Antibody Fv variants against a Deinococcus cupin domain protein

The target was the Cupin type-1 domain-containing protein from Deinococcus.

Target sequence: MTLLPQTPRQTTETPNGNSVTALATPSLGATDISVIRQRQRPGGFNPPHFHDREELTVLLEGRVNVSVNGEQTTLEAGDTLLIPASVLHSIENTGDTDAQWLIVSAAGIRFFSEAGDEMHPGWAK

Starting Fv, numbered sequentially along each chain: VH: QVQLVQSGAEVKKPGASVKVSCKASGYTFTYYNIHWVRQAPGQGLEWMGYIVPRNGNTKYNEKFKGKATMTSDTSASTAYMELSSLRSDDTAVYYCARLPDSEGSLDYWGQGTTVTVSS VL: DIVMTQSPSTLSASVGDRVTITCKASQSIQDNLAWYQQKPGKAPKLLISDADYLRSGVPSRFSGSGSGTEFTLTISSLQPDDFATYFCQQYQNELFTFGQGTKLEIK

Structure prediction before any mutation:
Amino acid sequence: MTLLPQTPRQTTETPNGNSVTALATPSLGATDISVIRQRQRPGGFNPPHFHDREELTVLLEGRVNVSVNGEQTTLEAGDTLLIPASVLHSIENTGDTDAQWLIVSAAGIRFFSEAGDEMHPGWAK
Amino acid sequence: QVQLVQSGAEVKKPGASVKVSCKASGYTFTYYNIHWVRQAPGQGLEWMGYIVPRNGNTKYNEKFKGKATMTSDTSASTAYMELSSLRSDDTAVYYCARLPDSEGSLDYWGQGTTVTVSS
Amino acid sequence: DIVMTQSPSTLSASVGDRVTITCKASQSIQDNLAWYQQKPGKAPKLLISDADYLRSGVPSRFSGSGSGTEFTLTISSLQPDDFATYFCQQYQNELFTFGQGTKLEIK
């Protein structure tokens, strides 16, 4: 049994208006499942990217617009979105309040830019 | 294909200003940040700061605050850096480079703009 | 500021040689390190990110290793195209800093 308490060093602020917190990741001892919490300010966004495995977005607060393979959808608090492997997606907060969600995936899930280069975000390690 | 094309070489007198442009193509300009890096003759690389084209936010290396002003025009997919009150030690090659959000490595670079400050 | 120190400053080698360039950080940067190649009159080119991730299109003879404060770039068998200046760069924080560079010259 391992308690994973939060410390400030697990949170990263991005220029695009995101506050990203590692809750359970490989560097924190997770072996199978990773959980990341993301808070996005009004006007914030995550640019298009994709993964080698599926990912869940569980919206806890606010609302966001999500583009999945070019198709737009809106998440409201309480919604869960399943994003398949290899599908380009982006998330934008077009509202006037913060949005907050959990990202649930396989531990060690890979990130790829729109151009297909692998990315290695520090907060997912 | 991703490209960053910078404006041409400039020769300036001390006290003048210069505005270097960096035109992006081959990707969505507002999805990536533009960083500026200088290289004085025979010297290494020195990070100057960045601009976030989507919202106009900037961050400057403290050394260049008051010297450099970074802006962008999203409709033209172009970033700019203005250097003011030029001195001879501002002579350098100035590069723009692209950074994905949440990354730290500069994946595509402009060809560089040589700014020469001589009396 | 996190100071990045490269060694050696200049390295002479022949085609076919294995070479290693070292970069040391003044404090831990975890694996937040990139390597760049720069040829005279050209912009730097990203070779390696995250200390050991070889970027798309970079020849497999290049490799990176290390974590914390000490990092290496290795070229397993030098080719004529590899004679250039190499820079490391840390991104542990937003105040990016570069090593002073290592010039790799033909012997």
């Amino acid at each position: 049994m391992t308690l994973l308490p939060q410390t400030p060093r697990q949170t990263t602020e991005t220029p695009n208006g995101n506050s990203v917190t590692a809750l359970a990741t490989p560097s924190l001892g997770a072996t199978d499942i990773s959980v990341i919490r993301q808070r996005q300010r009004p006007g914030g966004f995550n640019p298009p990217h994709f993964h080698d495995r599926e990912e869940l977005t569980v919206l806890l607060e606010g609302r966001v617009n999500v583009s999945v393979n070019g198709e737009q959808t809106t998440l409201e608090a309480g919604d869960t979105l399943l994003i398949p492997a290899s599908v380009l997606h982006s998330i934008e907060n077009t509202g006037d309040t913060d949005a907050q969600w959990l990202i649930v995936s396989a531990a060690g899930i890979r990130f790829f830019s729109e151009a297909g280069d692998e990315m290695h975000p520090g907060w997912a390690k | 294909q991703v490209q960053l094309v910078q404006s041409g070489a400039e020769v300036k007198k001390p006290g003048a200003s210069v505005k270097v442009s960096c035109k992006a193509s081959g990707y969505t300009f507002t999805y990536y940040n533009i960083h500026w890096v200088r290289q004085a003759p025979g010297q290494g690389l020195e990070w100057m700061g960045y601009i976030v084209p989507r919202n106009g936010n900037t961050k400057y290396n403290e050394k260049f605050k008051g010297k450099a002003t970074m802006t962008s025009d999203t409709s033209a997919s172009t970033a700019y850096m203005e250097l003011s009150s030029l001195r001879s030690d501002d002579t350098a090659v100035y590069y723009c480079a692209r950074l994905p959000d949440s990354e730290g490595s500069l994946d595509y670079w402009g060809q560089g703009t040589t700014v020469t400050v001589s009396s | 500021d996190i100071v990045m120190t490269q060694s050696p400053s200049t390295l002479s080698a022949s085609v076919g040689d294995r070479v290693t360039i070292t970069c040391k950080a003044s404090q831990s940067i975890q694996d937040n390190l990139a390597w760049y190649q720069q040829k005279p009159g050209k912009a730097p080119k990203l070779l390696i990110s995250d200390a050991d991730y070889l970027r798309s299109g970079v020849p497999s003879r290049f490799s990176g290793s290390g974590s914390g404060t000490e990092f290496t770039l290795t070229i397993s068998s030098l080719q004529p195209d590899d004679f250039a200046t190499y820079f490391c760069q840390q991104y542990q924080n937003e105040l990016f800093t570069f090593g002073q560079g290592t010039k790799l010259e033909i012997k």

All structures and binding outcomes here were computed, and would need experiments to confirm them.

Mutant 1 carried VL N93T in CDR-L3, where the asparagine had no stable target contact. Predicted affinity was essentially unaltered, and the parent sequence was kept. Threonine made no lasting contact either, which probably explained the tolerance.

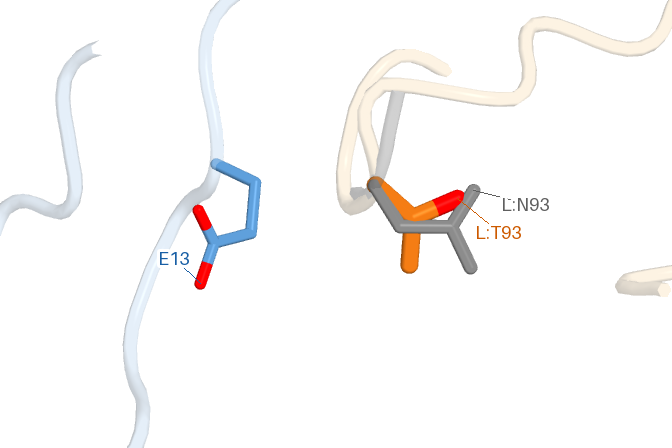
VL N93T near target E13, with the old binder overlaid on the new pose, the old side chain gray, the new one orange and the target blue. Dashes in these pictures mark polar contacts in a single prediction; the text goes by what most predictions agree on, which may be fewer bonds.

Mutant 2 combined VH Y32A+N57G. Y32 had grazed target E114, while N57 had no steady partner. Basically, the pair pushed predicted binding downward and was dropped. Neither new residue engaged the target. Removing a ring or adding a flexible glycine may have loosened the loops.

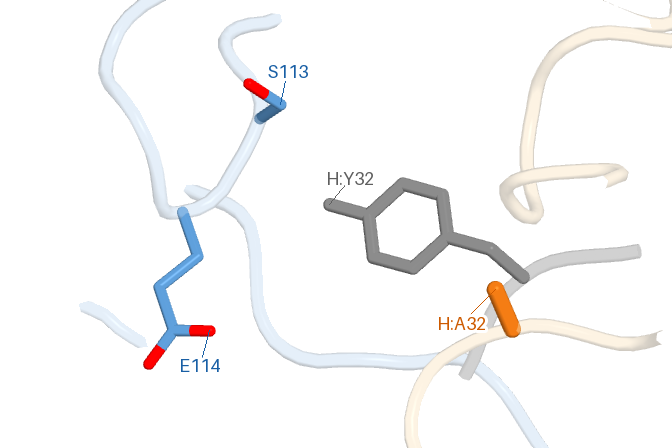
VH Y32A with target S113 and E114.

Mutant 3 carried VH E103D in CDR-H3. The glutamate had rested against target M119 and hydrogen-bonded to the H120 backbone. My read of the prediction was probably no real difference, so the parent sequence stayed. The shorter aspartate only brushed H120, but new contacts, including a salt bridge from VL D52 to target K125, may have compensated.

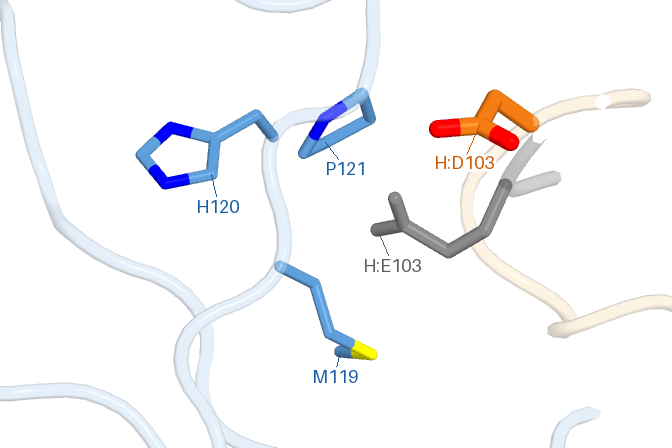
VH E103D with target M119, H120 and P121.

Mutant 4 carried VL Y91S, replacing a CDR-L3 tyrosine without stable target contact. Modelled engagement intensified greatly, and this became the parent sequence. Serine merely grazed target T12, but VH Y31 and Y32 gained contacts with target E114, and VH D101 hydrogen-bonded to target N46. Removing the bulky ring plausibly let the neighboring loops settle better.

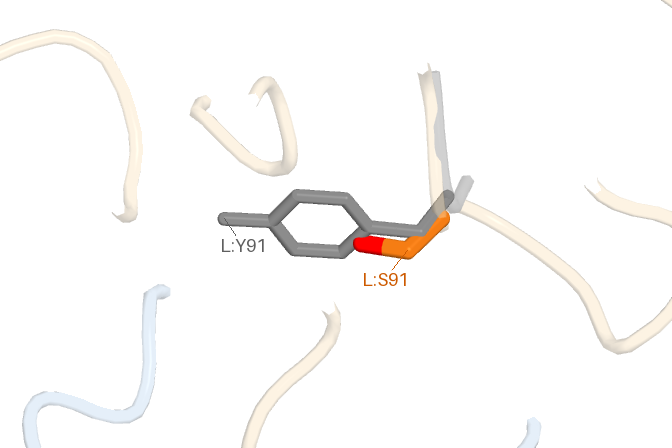
VL Y91S, with the old binder overlaid on the new pose.

Mutant 5 carried VL Q92H. The glutamine had hydrogen-bonded to the backbone of target T11. Predicted affinity was compromised, and Q92 stayed. Histidine held no steady contact, perhaps because its rigid ring could not match the flexible amide's reach.

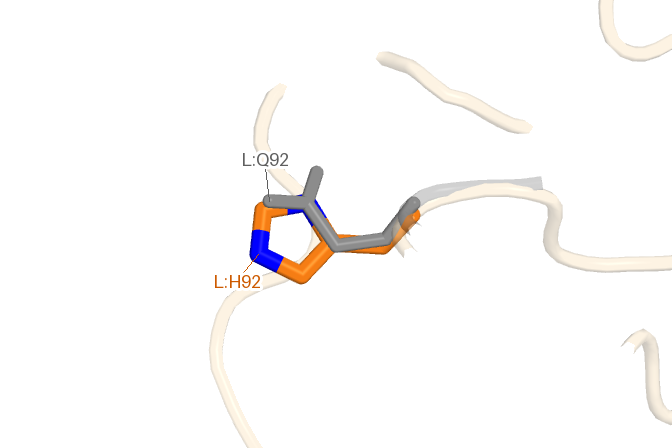
VL Q92H, with the old binder overlaid on the new pose.

Mutant 6 carried VL N32L in CDR-L1, where asparagine had hydrogen-bonded to target T12. The change pushed computed binding sharply downward and was discarded. Leucine's side chain could not form that bond, and VH contacts with target P15, N46 and E114 also vanished, suggesting that the amide helped position the Fv.

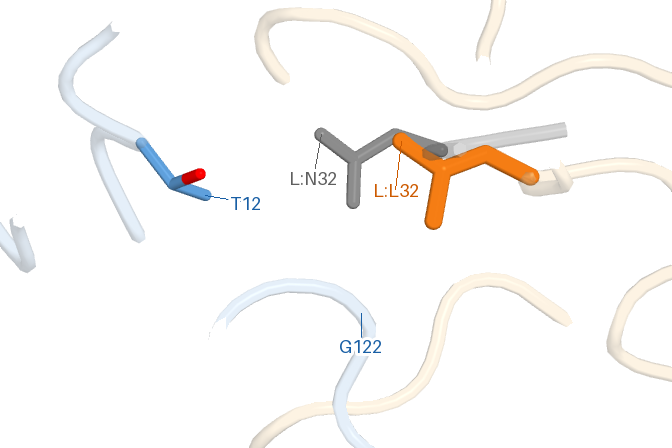
VL N32L with target T12 and G122.

Mutant 7 combined VH Y50Q+R54I in CDR-H2. Y50 had lain against target P15, while R54 had touched target F45 and formed a salt bridge with E92. I read the prediction as a large loss in affinity, and neither change was kept. Glutamine still touched P15 and bonded to its backbone; isoleucine retained F45 but lost E92. The missing salt bridge, the missing aromatic ring or both could have been responsible.

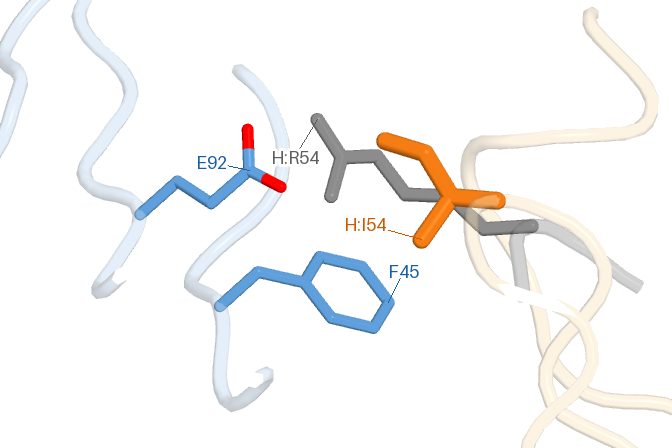
VH R54I with target F45 and E92.

Mutant 8 combined VL D31Y+Y53L. D31 had formed a salt bridge with target K125, and Y53 had touched and hydrogen-bonded to target H120. Modelled engagement faded, so the parent sequence stood. Y31 lay against target S27 and K125, and L53 against H120, but packing apparently did not replace the lost polar interactions.

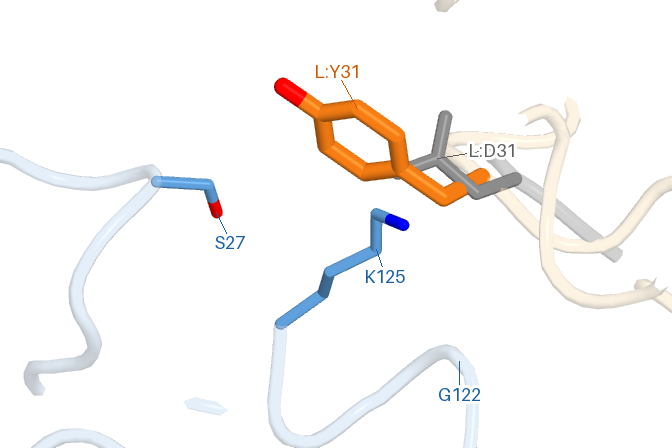
VL D31Y with target S27, G122 and K125.

Mutant 9 carried VL F96L, at a CDR-L3 position then without steady target contact. Predicted affinity was severely compromised, and F96 stayed. Leucine found no partner either, while VH contacts with target E114 and N46 disappeared. Direct contacts did not explain this; the ring may have supported the loops where VH met VL.

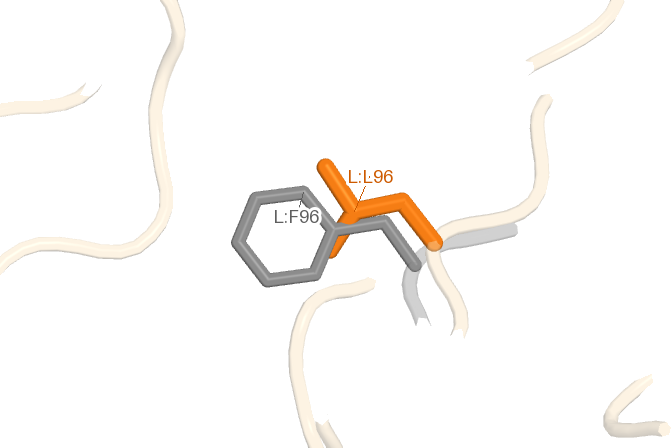
Close-up of VL F96L.

Mutant 10 combined VH R54Y + VL Y53R. The arginine had engaged target F45 and E92, and the tyrosine target H120. Basically, predicted binding went nowhere, and the parent sequence remained. VH Y54 kept the F45 contact and hydrogen-bonded to E92, while VL R53 touched H120 without a hydrogen bond. A salt bridge to E92 thus seemed replaceable by a neutral polar contact, at least in this pairing.

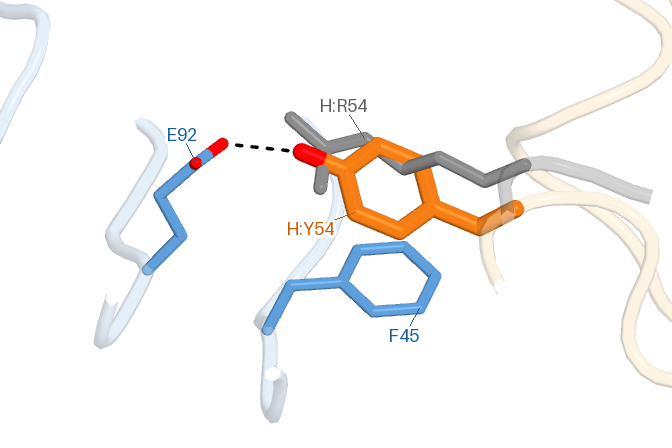
VH R54Y with target F45 and E92.

Mutant 11 combined VH Y32H + VL D31T. The tyrosine had hydrogen-bonded to target E114, and the aspartate had paired with target K125. My read was a predicted loss in affinity, and the pair was set aside. Histidine only skimmed E114, and threonine only skimmed target G122 and K125. Either weakened interaction might have mattered.

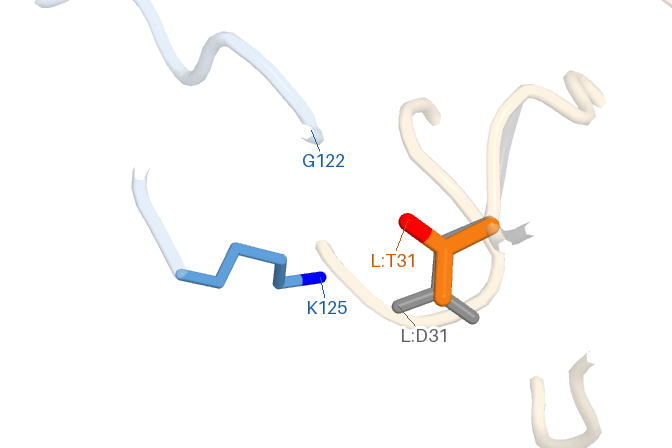
VL D31T with target G122 and K125.

Mutant 12 carried VL E94H. The glutamate had lain along target E13, T14 and P15 and formed a salt bridge with R41. Computed engagement faded dramatically, and the change was rejected. Histidine retained only P15, suggesting that a largely neutral ring suited this stretch less well than an acidic side chain.

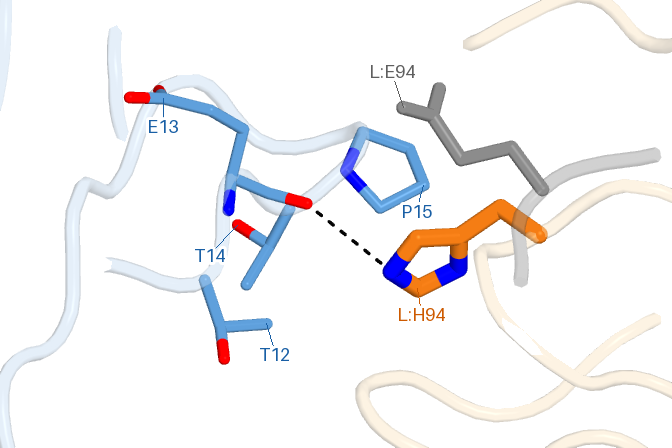
VL E94H with target T12 to P15, the old binder overlaid on the new pose.

Mutant 13 combined VH Y31D + VL D50W. The tyrosine had covered target P47, P48 and E114; the aspartate had bonded to the target G122 backbone and paired with K125. The changes pushed predicted binding steeply downward and were dropped. VH D31 still touched P47 but sat near the like charge of E114. VL W50 spread over target H120 to G122 and K125, without the salt bridge. Poorer electrostatics at either site was a plausible cause.

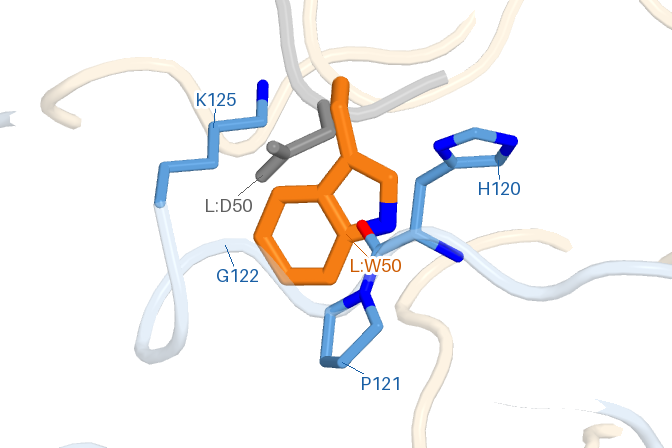
VL D50W with target H120, P121, G122 and K125.

Mutant 14 carried VL E94D, shortening the acid that had contacted target E13 to P15 and R41. I read the prediction as a gain in affinity, and this became the parent sequence. D94 gave up the R41 salt bridge, kept P15 and formed a backbone-to-backbone hydrogen bond with E13. The shorter side chain probably let the main chains pair while preserving the charge.

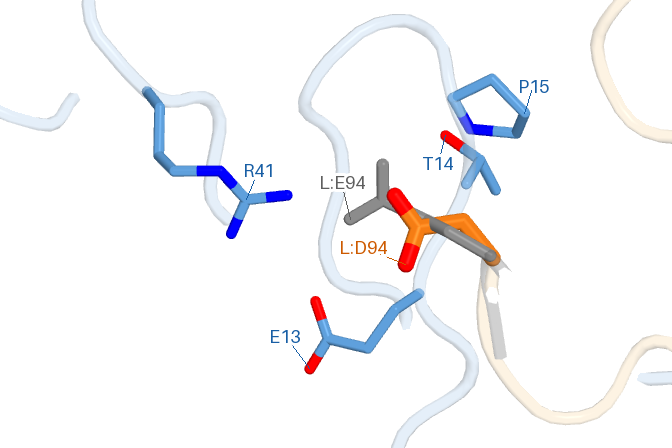
VL E94D with target E13, T14, P15 and R41.

Mutant 15 carried VL D52N in CDR-L2, where aspartate had formed a salt bridge with target K125. Modelled engagement fell away sharply, so D52 stayed. Asparagine had no lasting contact, and VH hydrogen bonds to target E114 and N46 were lost. With side-chain size nearly unchanged, the missing charge was the likely cause.

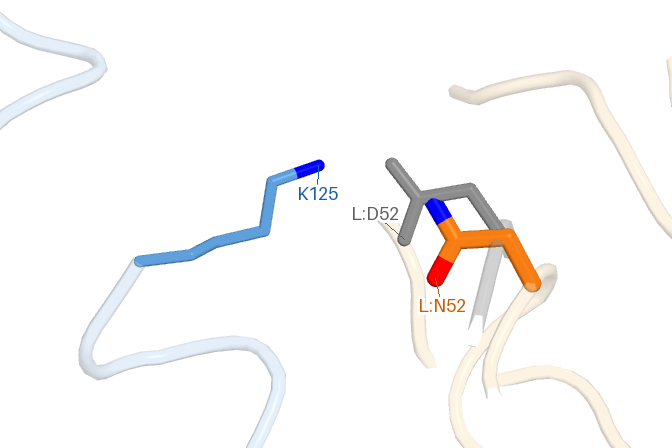
VL D52N with target K125.

Mutant 16 combined VH N33S + VL D31T. The asparagine had hydrogen-bonded to target N16, and the aspartate had paired with target K125. Predicted affinity improved, and both changes were kept. Serine only grazed target P15 and N16, and threonine rested against K125. VH D101 exchanged its bonds to target N16 and N46 for bonds to T14 and the N16 backbone. Since VL D31T had also appeared in the unfavorable mutant 11, the smaller serine may have helped by making room, though neither change was tested alone.

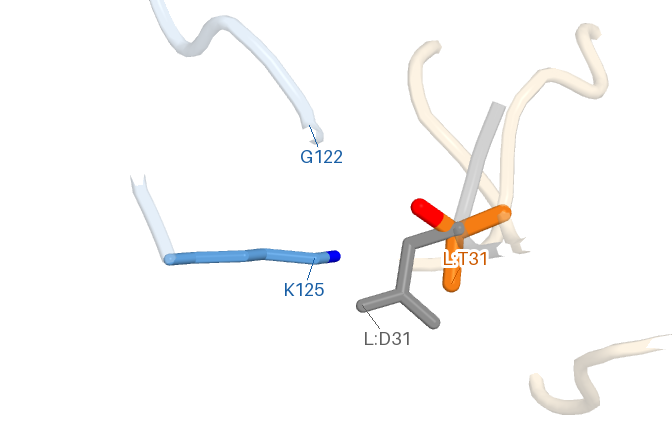
VL D31T with target G122 and K125.

The best design overall was mutant 16, carrying VH N33S and VL D31T+Y91S+E94D. It was predicted to bind far better than the start, with a confidently modelled interface.

Final sequence: VH: QVQLVQSGAEVKKPGASVKVSCKASGYTFTYYSIHWVRQAPGQGLEWMGYIVPRNGNTKYNEKFKGKATMTSDTSASTAYMELSSLRSDDTAVYYCARLPDSEGSLDYWGQGTTVTVSS VL: DIVMTQSPSTLSASVGDRVTITCKASQSIQTNLAWYQQKPGKAPKLLISDADYLRSGVPSRFSGSGSGTEFTLTISSLQPDDFATYFCQQSQNDLFTFGQGTKLEIK

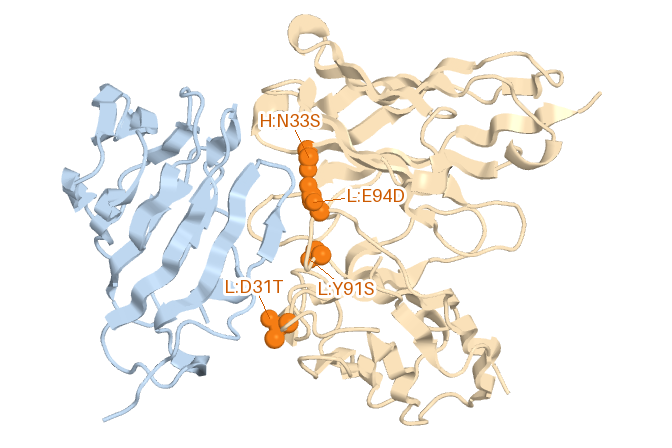
The final complex, with the target pale blue, the binder pale orange and side chains that differ from the start as orange spheres.

The predictions favored acidic residues at VL 50 and 52 around target K125, whereas the acid at VL 31 was dispensable in one combination. Along target T11 to P15, they favored hydrogen-bonding amides at VL 32 and 92, a small residue at VL 91, a short acid at VL 94 and phenylalanine at VL 96.

In VH, the favored design placed Y31 against target P47, P48 and E114, Y50 against target P15, and D101 against target T14, N16 and N18, alongside a small S33, although these contributions were not isolated. VH 54 appeared to need a side chain able both to lie against target F45 and to bond with E92. The predictions argued against neutralizing VL D52, trading polar contacts for purely hydrophobic ones, placing an acid near target E114, and assuming that a residue without direct contacts was free to change.